# Tuning a nanobody against Veg protein

A lysine on a strand of Veg protein stands out as a positive charge beside a hydrophobic patch. Two acidic residues of our starting nanobody pair with it.

Target sequence: MVDKLHLQQLKKDIEALKGEKVLIRANKGRKKMIEVEGILENTYSNIFVVKFPIDRECKQYRCVTYTYSDLITNTVEIILCKTNTKVSVM

Starting nanobody: QWQLVESGGGLVQAGGSLRLSCTASGFTLSNYNMGWYRQTAGNEREWVAFINKDGDTDYADSVKGRFTISRDNAKNTVYLQMNSLKPEDTAVYYCAAEGYFPEDTSWGQGTPVTVSS

Modelled complex:
């Protein structure tokens, strides 16, 4: 388990990406990794929210919530699109 | 069939309270992070509240301090207690079992809430 200081630093790193285009990568089982581009909309105490386009014209979006634990366990990965850098978990 | 069913919506005066319920059938809620969302006509579905499997919660700034999400795993149910309601809270409220992507999230049918001034 990541200690309190590492969690606080992860939260700060994610907060710095607010408004940025990000790639969310998650394992859907059986060696299948799915990557989808979204926008980091907001961050909160236990979660951050990413919105994804649900139509071809990108006029409609749907929010998905993720926990910081999802990042700590590598269940979900978040990558800043403009630098192609993964947010590190210690 | 895997289903989420919301209930408890209705018409209420500003300053009033409502309690929404969301009951799952066909699967066990205790294994999922759960959320409440709301939607007005012509707008995107907006996140409102979150509760993880361990009971940790978060709220959108617009409802923080007024709304409380809770879960009762024995009843396979998630609640949203809405206090100090404002006309701006008028929306159709949806329960969600959170997936990693929009297509993986399971939604209920929604329950309408109207807050009159």
């Amino acid at each position: 388990m990541v200690d309190k200081l590492h969690l606080q630093q992860l939260k700060k790193d994610i907060e710095a990406l607010k408004g940025e285009k990000v790639l969310i990568r998650a394992n859907k089982g059986r060696k299948k990794m799915i990557e989808v581009e979204g926008i980091l909309e907001n961050t909160y105490s236990n979660i951050f929210v990413v919105k994804f386009p649900i139509d071809r014209e990108c006029k409609q979006y749907r929010c998905v919530t993720y926990t910081y634990s999802d990042l700590i366990t590598n269940t979900v990965e978040i990558i800043l699109c403009k630098t192609n850098t993964k947010v590190s978990v210690m | 069939q895997w289903q989420l069913v919301e209930s408890g919506g209705g018409l209420v005066q500003a300053g009033g309270s409502l309690r929404l319920s969301c009951t799952a059938s066909g699967f066990t809620l205790s294994n999922y992070n759960m959320g409440w969302y709301r939607q007005t006509a012509g707008n995107e579905r907006e996140w409102v509240a979150f509760i993880n499997k361990d009971g940790d919660t978060d709220y959108a700034d617009s409802v923080k301090g007024r709304f409380t999400i809770s879960r009762d795993n024995a009843k396979n149910t998630v609640y949203l207690q809405m206090n100090s309601l404002k006309p701006e809270d008028t929306a159709v409220y949806y329960c969600a079992a959170e997936g990693y992507f929009p297509e993986d999230t399971s939604w209920g049918q929604g329950t309408p809430v109207t807050v009159s001034s």

Every structure and binding change here is a computer prediction, not a measurement. Numbering runs sequentially along each chain rather than by an antibody scheme. All mutations are in the binder, and each variant is compared with the parent, the best design so far.

## 1. N52L

Problem: Would N52L be a step backward for this binder?

Solution: Yes, predicted binding worsens sharply. Asn52, in CDR2, has no steady target contact, yet leucine leaves the binder without a reliable placement. The contacts do not explain this.

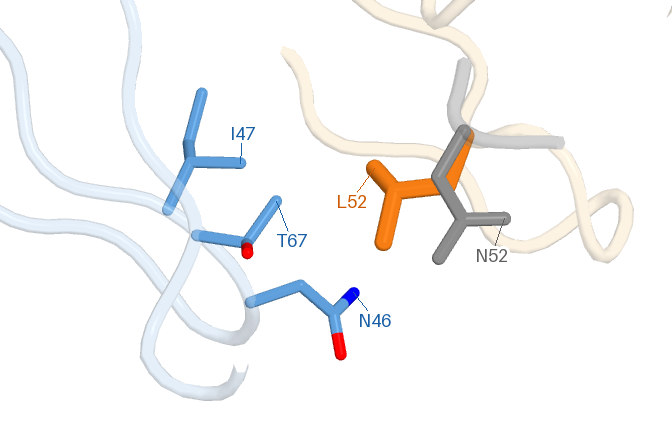
N52L near target Asn46, Ile47 and Thr67, with the old side chain gray, the new one orange and target residues blue. Dashes in these pictures mark polar contacts in a single prediction; some don't hold up in repeat predictions, and the text doesn't count them.

## 2. E98T

Problem: What's the binding verdict on E98T?

Solution: Favorable: stronger predicted binding. In CDR3, Glu98 hydrogen-bonds to target Thr65, whereas threonine only grazes Val64 and Thr65. Binder Phe50 also loses its contact with Thr65. Holding a charged group against this strand may cost more than the hydrogen bond repays. This variant becomes the parent.

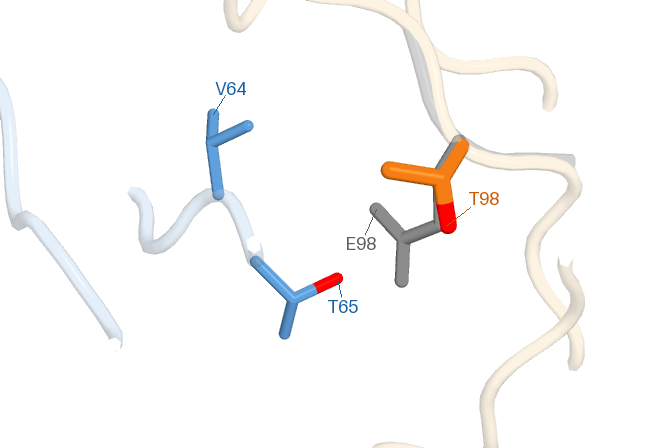
E98T beside target Val64 and Thr65.

## 3. T57H

Problem: Evaluate T57H: better binder, worse binder, or equivalent?

Solution: A far worse binder, as modelled. Thr57 in CDR2 hydrogen-bonds through its backbone to target Asn46. Histidine has the same backbone but yields no convincing complex, so its ring may disturb the binder's local shape.

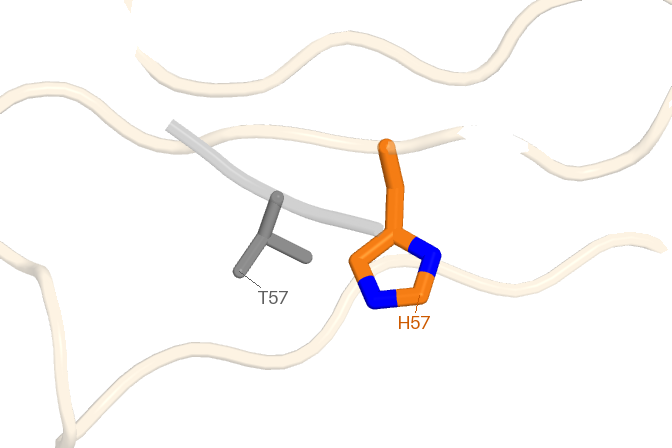
T57H, with no target residue near enough to draw.

## 4. D104W

Problem: Would D104W disrupt binding to the target?

Solution: Yes, severe disruption is predicted. Asp104 in CDR3 forms a salt bridge with target Lys28, and with tryptophan the docking becomes uncertain. Lost charge pairing, added bulk or both could be responsible.

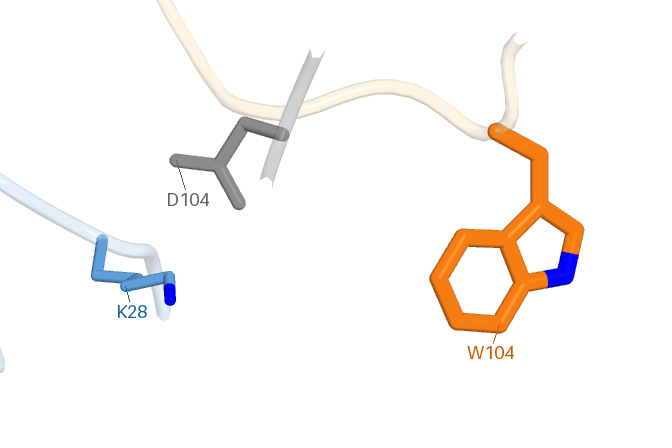
D104W laid onto the parent's pose, beside target Lys28.

## 5. D58Y

Problem: If we make D58Y, do we lose affinity?

Solution: Yes, predicted affinity falls steeply. Asp58 in CDR2 nestles against target Tyr44 through Ile47, hydrogen-bonding to the backbone of Ser45, Asn46 and Ile47 and to the Asn46 side chain. Tyrosine gives no dependable pose, probably because its ring cannot replace a compact carboxylate in this loop.

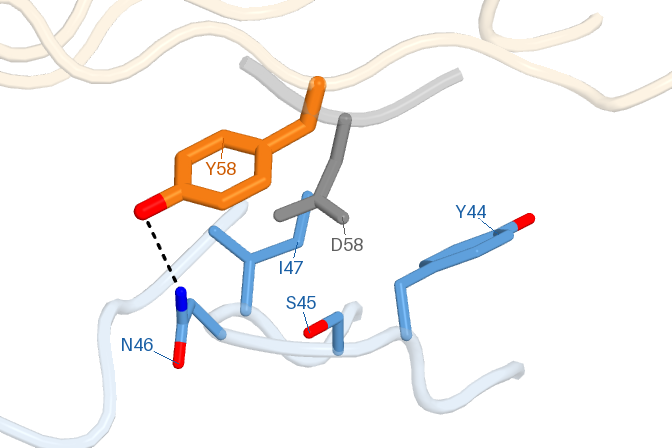
D58Y at target Tyr44, Ser45, Asn46 and Ile47.

## 6. F101L

Problem: Would F101L set this binder back?

Solution: Yes, computed binding is much weaker. Phe101 in CDR3 lies across target Ile24, Ala26, Lys28, Ile34 and Val36. With leucine, no clear binding mode emerges, suggesting that this largely hydrophobic patch needs the broader ring.

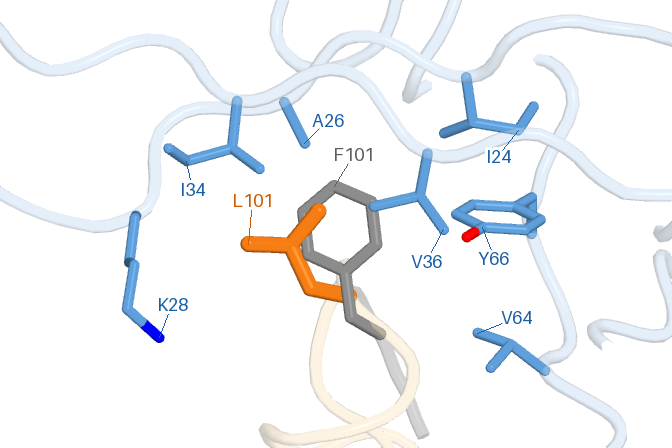
F101L among target residues including Ile24, Ala26, Ile34 and Val36.

## 7. Y100L

Problem: What's the verdict on Y100L?

Solution: Favorable: binding is expected to strengthen. Tyr100 in CDR3 rests against target Ala26, Tyr66, Thr75 and Val76. Leucine gives up that packing but keeps the backbone hydrogen bond to Tyr66, while binder Phe101 gains contact with target Phe52. The smaller residue may let its neighbor settle more deeply. The parent now carries E98T+Y100L.

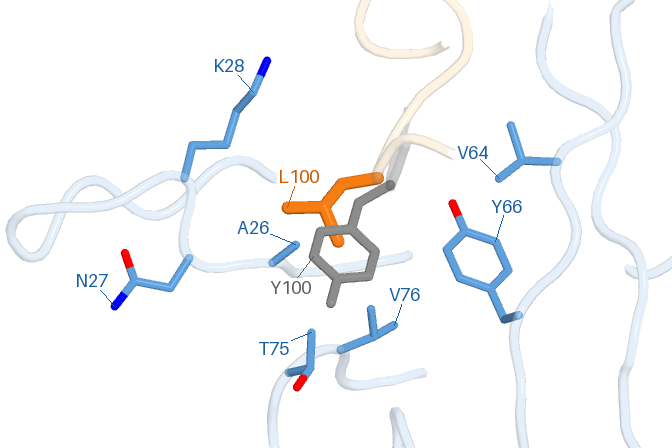
Y100L with nearby target residues including Ala26, Tyr66, Thr75 and Val76.

## 8. T98E

Problem: Evaluate T98E: better, worse, or equivalent?

Solution: Worse, by prediction. Restoring glutamate replaces a light touch on target Thr65 with a hydrogen bond. Threonine is thus preferred with either tyrosine or leucine at binder position 100: an extra hydrogen bond need not be a net gain.

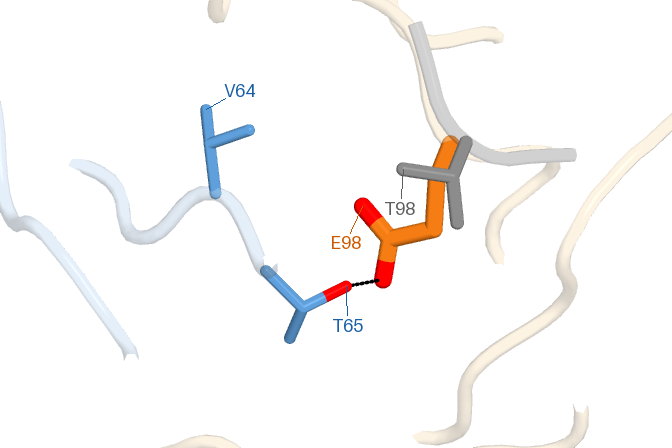
T98E beside target Val64 and Thr65.

## 9. P102D

Problem: Would P102D disrupt binding?

Solution: Yes, modelled binding suffers badly. Pro102 in CDR3 sits against target Phe52, Ile54, Arg62 and Val64. Aspartate leaves the complex unresolved despite the nearby arginine, plausibly because it adds charge to a mostly nonpolar surface and removes proline's rigidity.

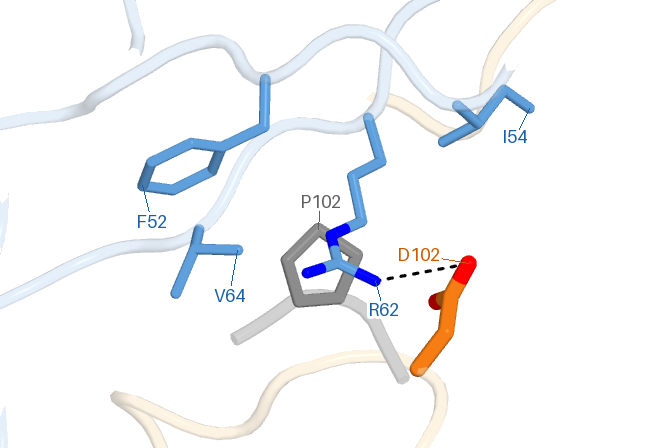
P102D facing target Phe52, Ile54, Arg62 and Val64.

## 10. L100V

Problem: If we make L100V, do we lose affinity?

Solution: Yes, computed affinity falls. Both residues make the backbone hydrogen bond to target Tyr66, so the contacts offer no explanation. Valine's branching close to the backbone may suit this loop less well.

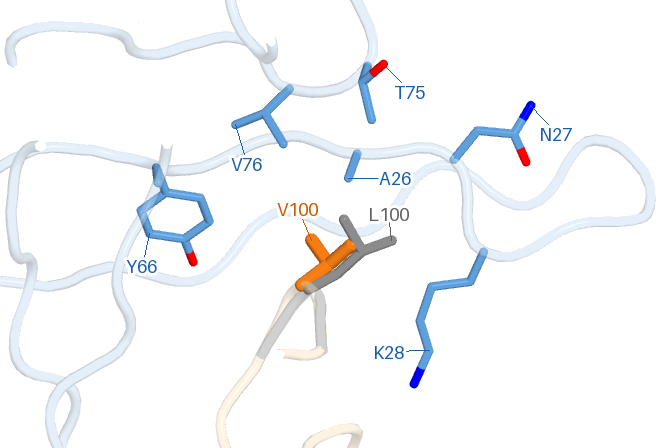
L100V near target residues including Ala26, Tyr66 and Thr75.

## 11. T57V

Problem: Would T57V be a step backward?

Solution: No, the prediction is more like standing still. The backbone hydrogen bond to target Asn46 persists. Valine resembles threonine in shape, as histidine does not, so shape seems to matter more than the hydroxyl. The parent keeps Thr57.

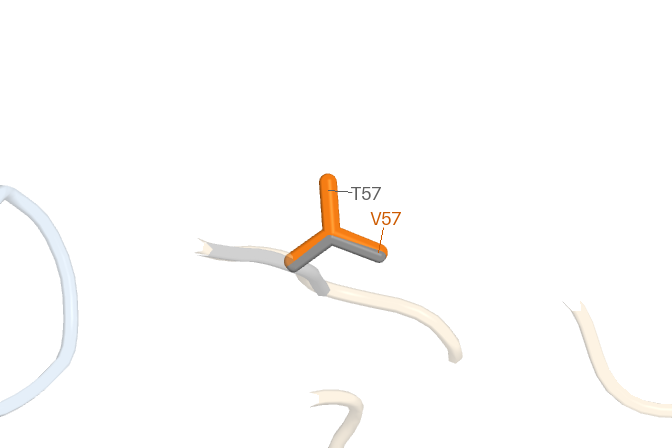
T57V, with no target residue within drawing range.

## 12. D58N

Problem: What's the binding verdict on D58N?

Solution: Unfavorable: much weaker predicted binding. Asparagine nearly matches aspartate in size, yet the binder cannot be placed with confidence. Swapping an oxygen for an NH2 removes the charge and an acceptor, which likely spoils the hydrogen bonds around target Asn46.

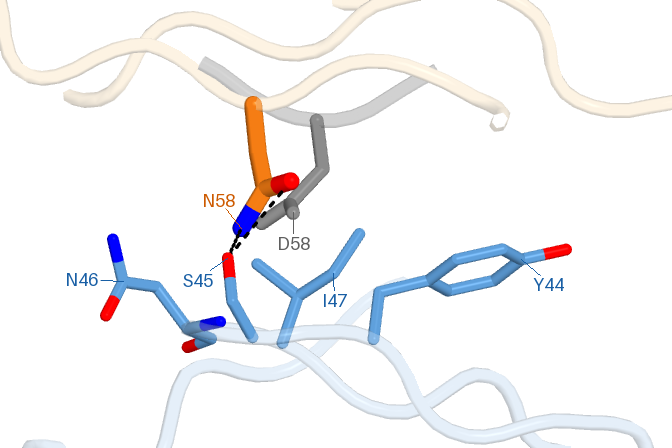
D58N at target Tyr44 through Ile47.

## 13. G99W

Problem: Does G99W make a better, worse, or equivalent binder?

Solution: A much worse one is predicted. Gly99 in CDR3 just brushes target Val64, and tryptophan produces no trustworthy arrangement. There may be no room for a large side chain, or the loop may need glycine's backbone freedom.

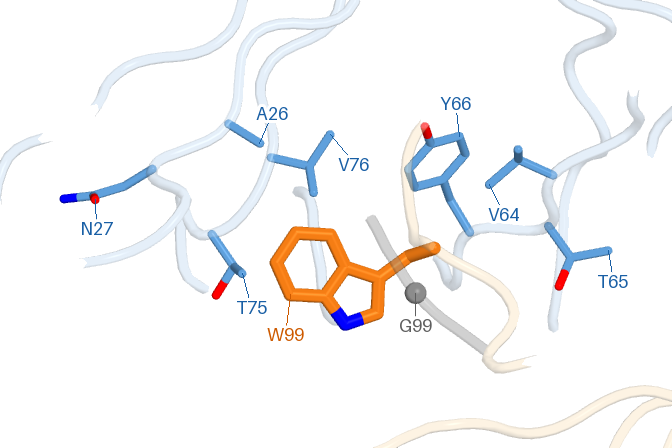
G99W amid target residues including Val64, Thr65 and Tyr66.

## 14. P102L

Problem: Would P102L disrupt binding to the target?

Solution: Yes, the computed loss is large. Proline's fit against target Phe52, Ile54, Arg62 and Val64 gives way to an uncertain pose. Leucine is nonpolar too, which suggests that proline's ring shape matters.

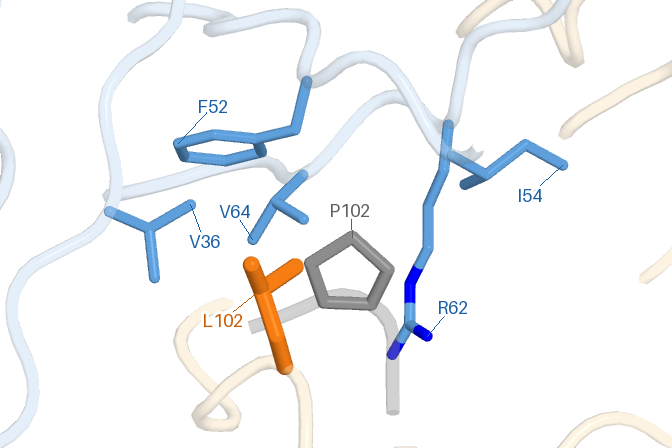
P102L near target Val36, Phe52, Ile54, Arg62 and Val64.

## 15. D58V

Problem: Does D58V cost us affinity?

Solution: Yes, expected affinity drops sharply, and no reliable complex forms in the model. Valine's side chain cannot make aspartate's hydrogen bonds to target Ser45, Asn46 and Ile47, the likely cause.

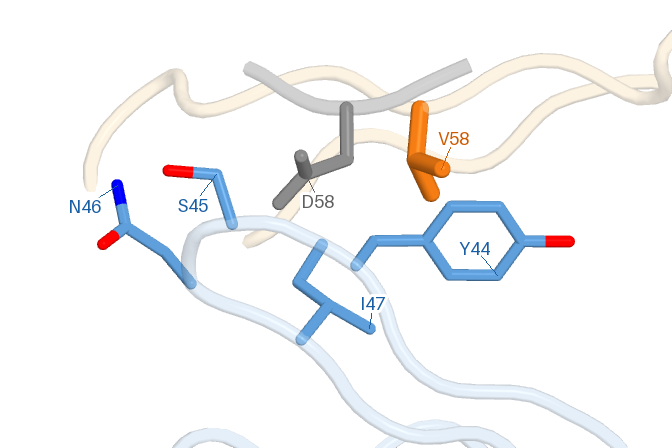
D58V beside target Tyr44 through Ile47.

## 16. P102I

Problem: Would P102I be a step backward for this binder?

Solution: Yes, a large one in predicted binding. Isoleucine trades proline's packing for contact with target Ile34 and a backbone hydrogen bond to Arg62. Binder Tyr37 and Gly99 gain hydrogen bonds to target Thr65, and binder Asp58 gains one to Ser45. In the framework, Arg45 moves away from the like-charged target Arg62, but Glu44 loses its hold on target Gln60 and Tyr61. The interface appears to shift, with gains that fail to offset the losses.

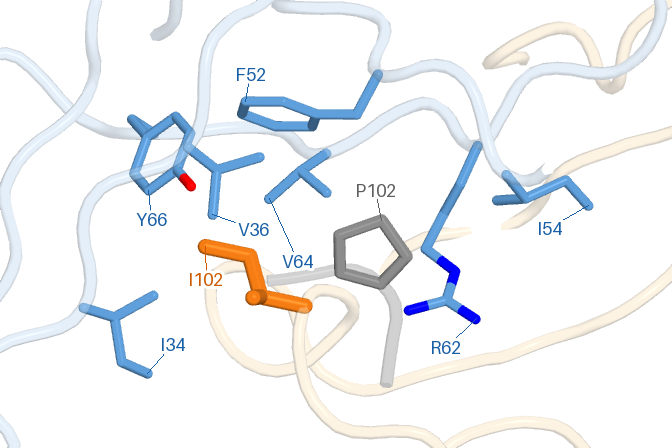
P102I among target residues including Ile34, Phe52, Arg62 and Val64.

## 17. D58A

Problem: What's the verdict on D58A?

Solution: Unfavorable: modelled binding is far weaker. Alanine removes the carboxylate that grips the target loop around Asn46, leaving the docking in doubt. So small a residue is unlikely to clash, which points to the missing hydrogen bonds.

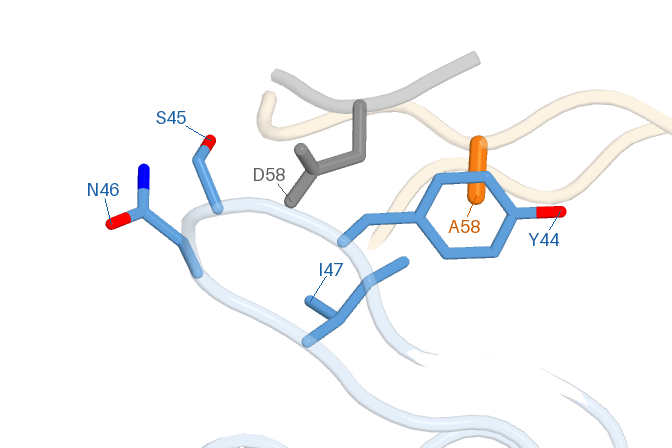
D58A facing target Tyr44 through Ile47.

## 18. G99L

Problem: Evaluate G99L: better binder, worse binder, or equivalent?

Solution: Far worse, by prediction. Glycine skims target Val64, and leucine adds only a faint touch on Thr65. Binder Leu100 gains contact with target Thr75, but Phe101 loses target Ile24 and Phe52, and binder Glu44 loses its hydrogen bond to the target's Tyr61 backbone. The added side chain probably unseats CDR3.

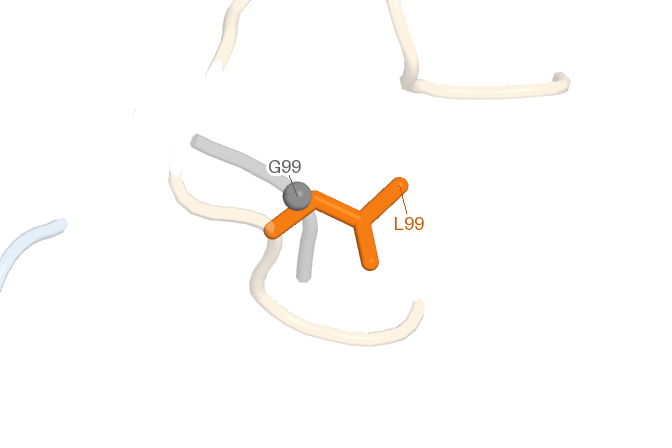
G99L, with no target residue close enough to show.

## The resulting design

The best design carries E98T+Y100L. It is predicted to bind far better than the starting nanobody, with moderate confidence in its modelled interface.

Final sequence: QWQLVESGGGLVQAGGSLRLSCTASGFTLSNYNMGWYRQTAGNEREWVAFINKDGDTDYADSVKGRFTISRDNAKNTVYLQMNSLKPEDTAVYYCAATGLFPEDTSWGQGTPVTVSS

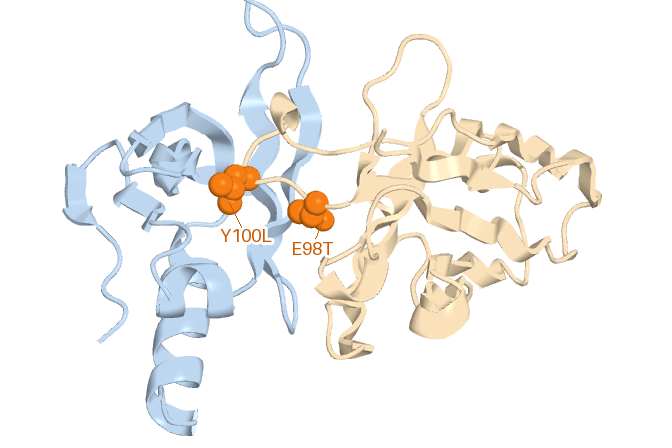
The final complex, with the target pale blue, the binder pale orange and the E98T+Y100L side chains as orange spheres.

## What this target wants from a binder

The predictions favor aspartate at binder position 58, hydrogen-bonded into the target loop around Asn46; even asparagine is a poor substitute. In CDR3, they favor aromatic Phe101 and rigid Pro102 on the target's hydrophobic strands, with acidic Asp104 joining Glu103 at target Lys28. Binder Glu44, Trp47, Phe50 and Trp107 add contacts, though no variant tests them.

Around these anchors, the preferred binder residues are small, neutral threonine at 98, glycine at 99, leucine at 100, and threonine or valine at 57. The predictions argue against replacing the anchors, adding bulk at 57 or 99, or putting glutamate at 98. They also favor keeping binder Asn52 over leucine, a reminder that a residue with no steady target contact can still matter.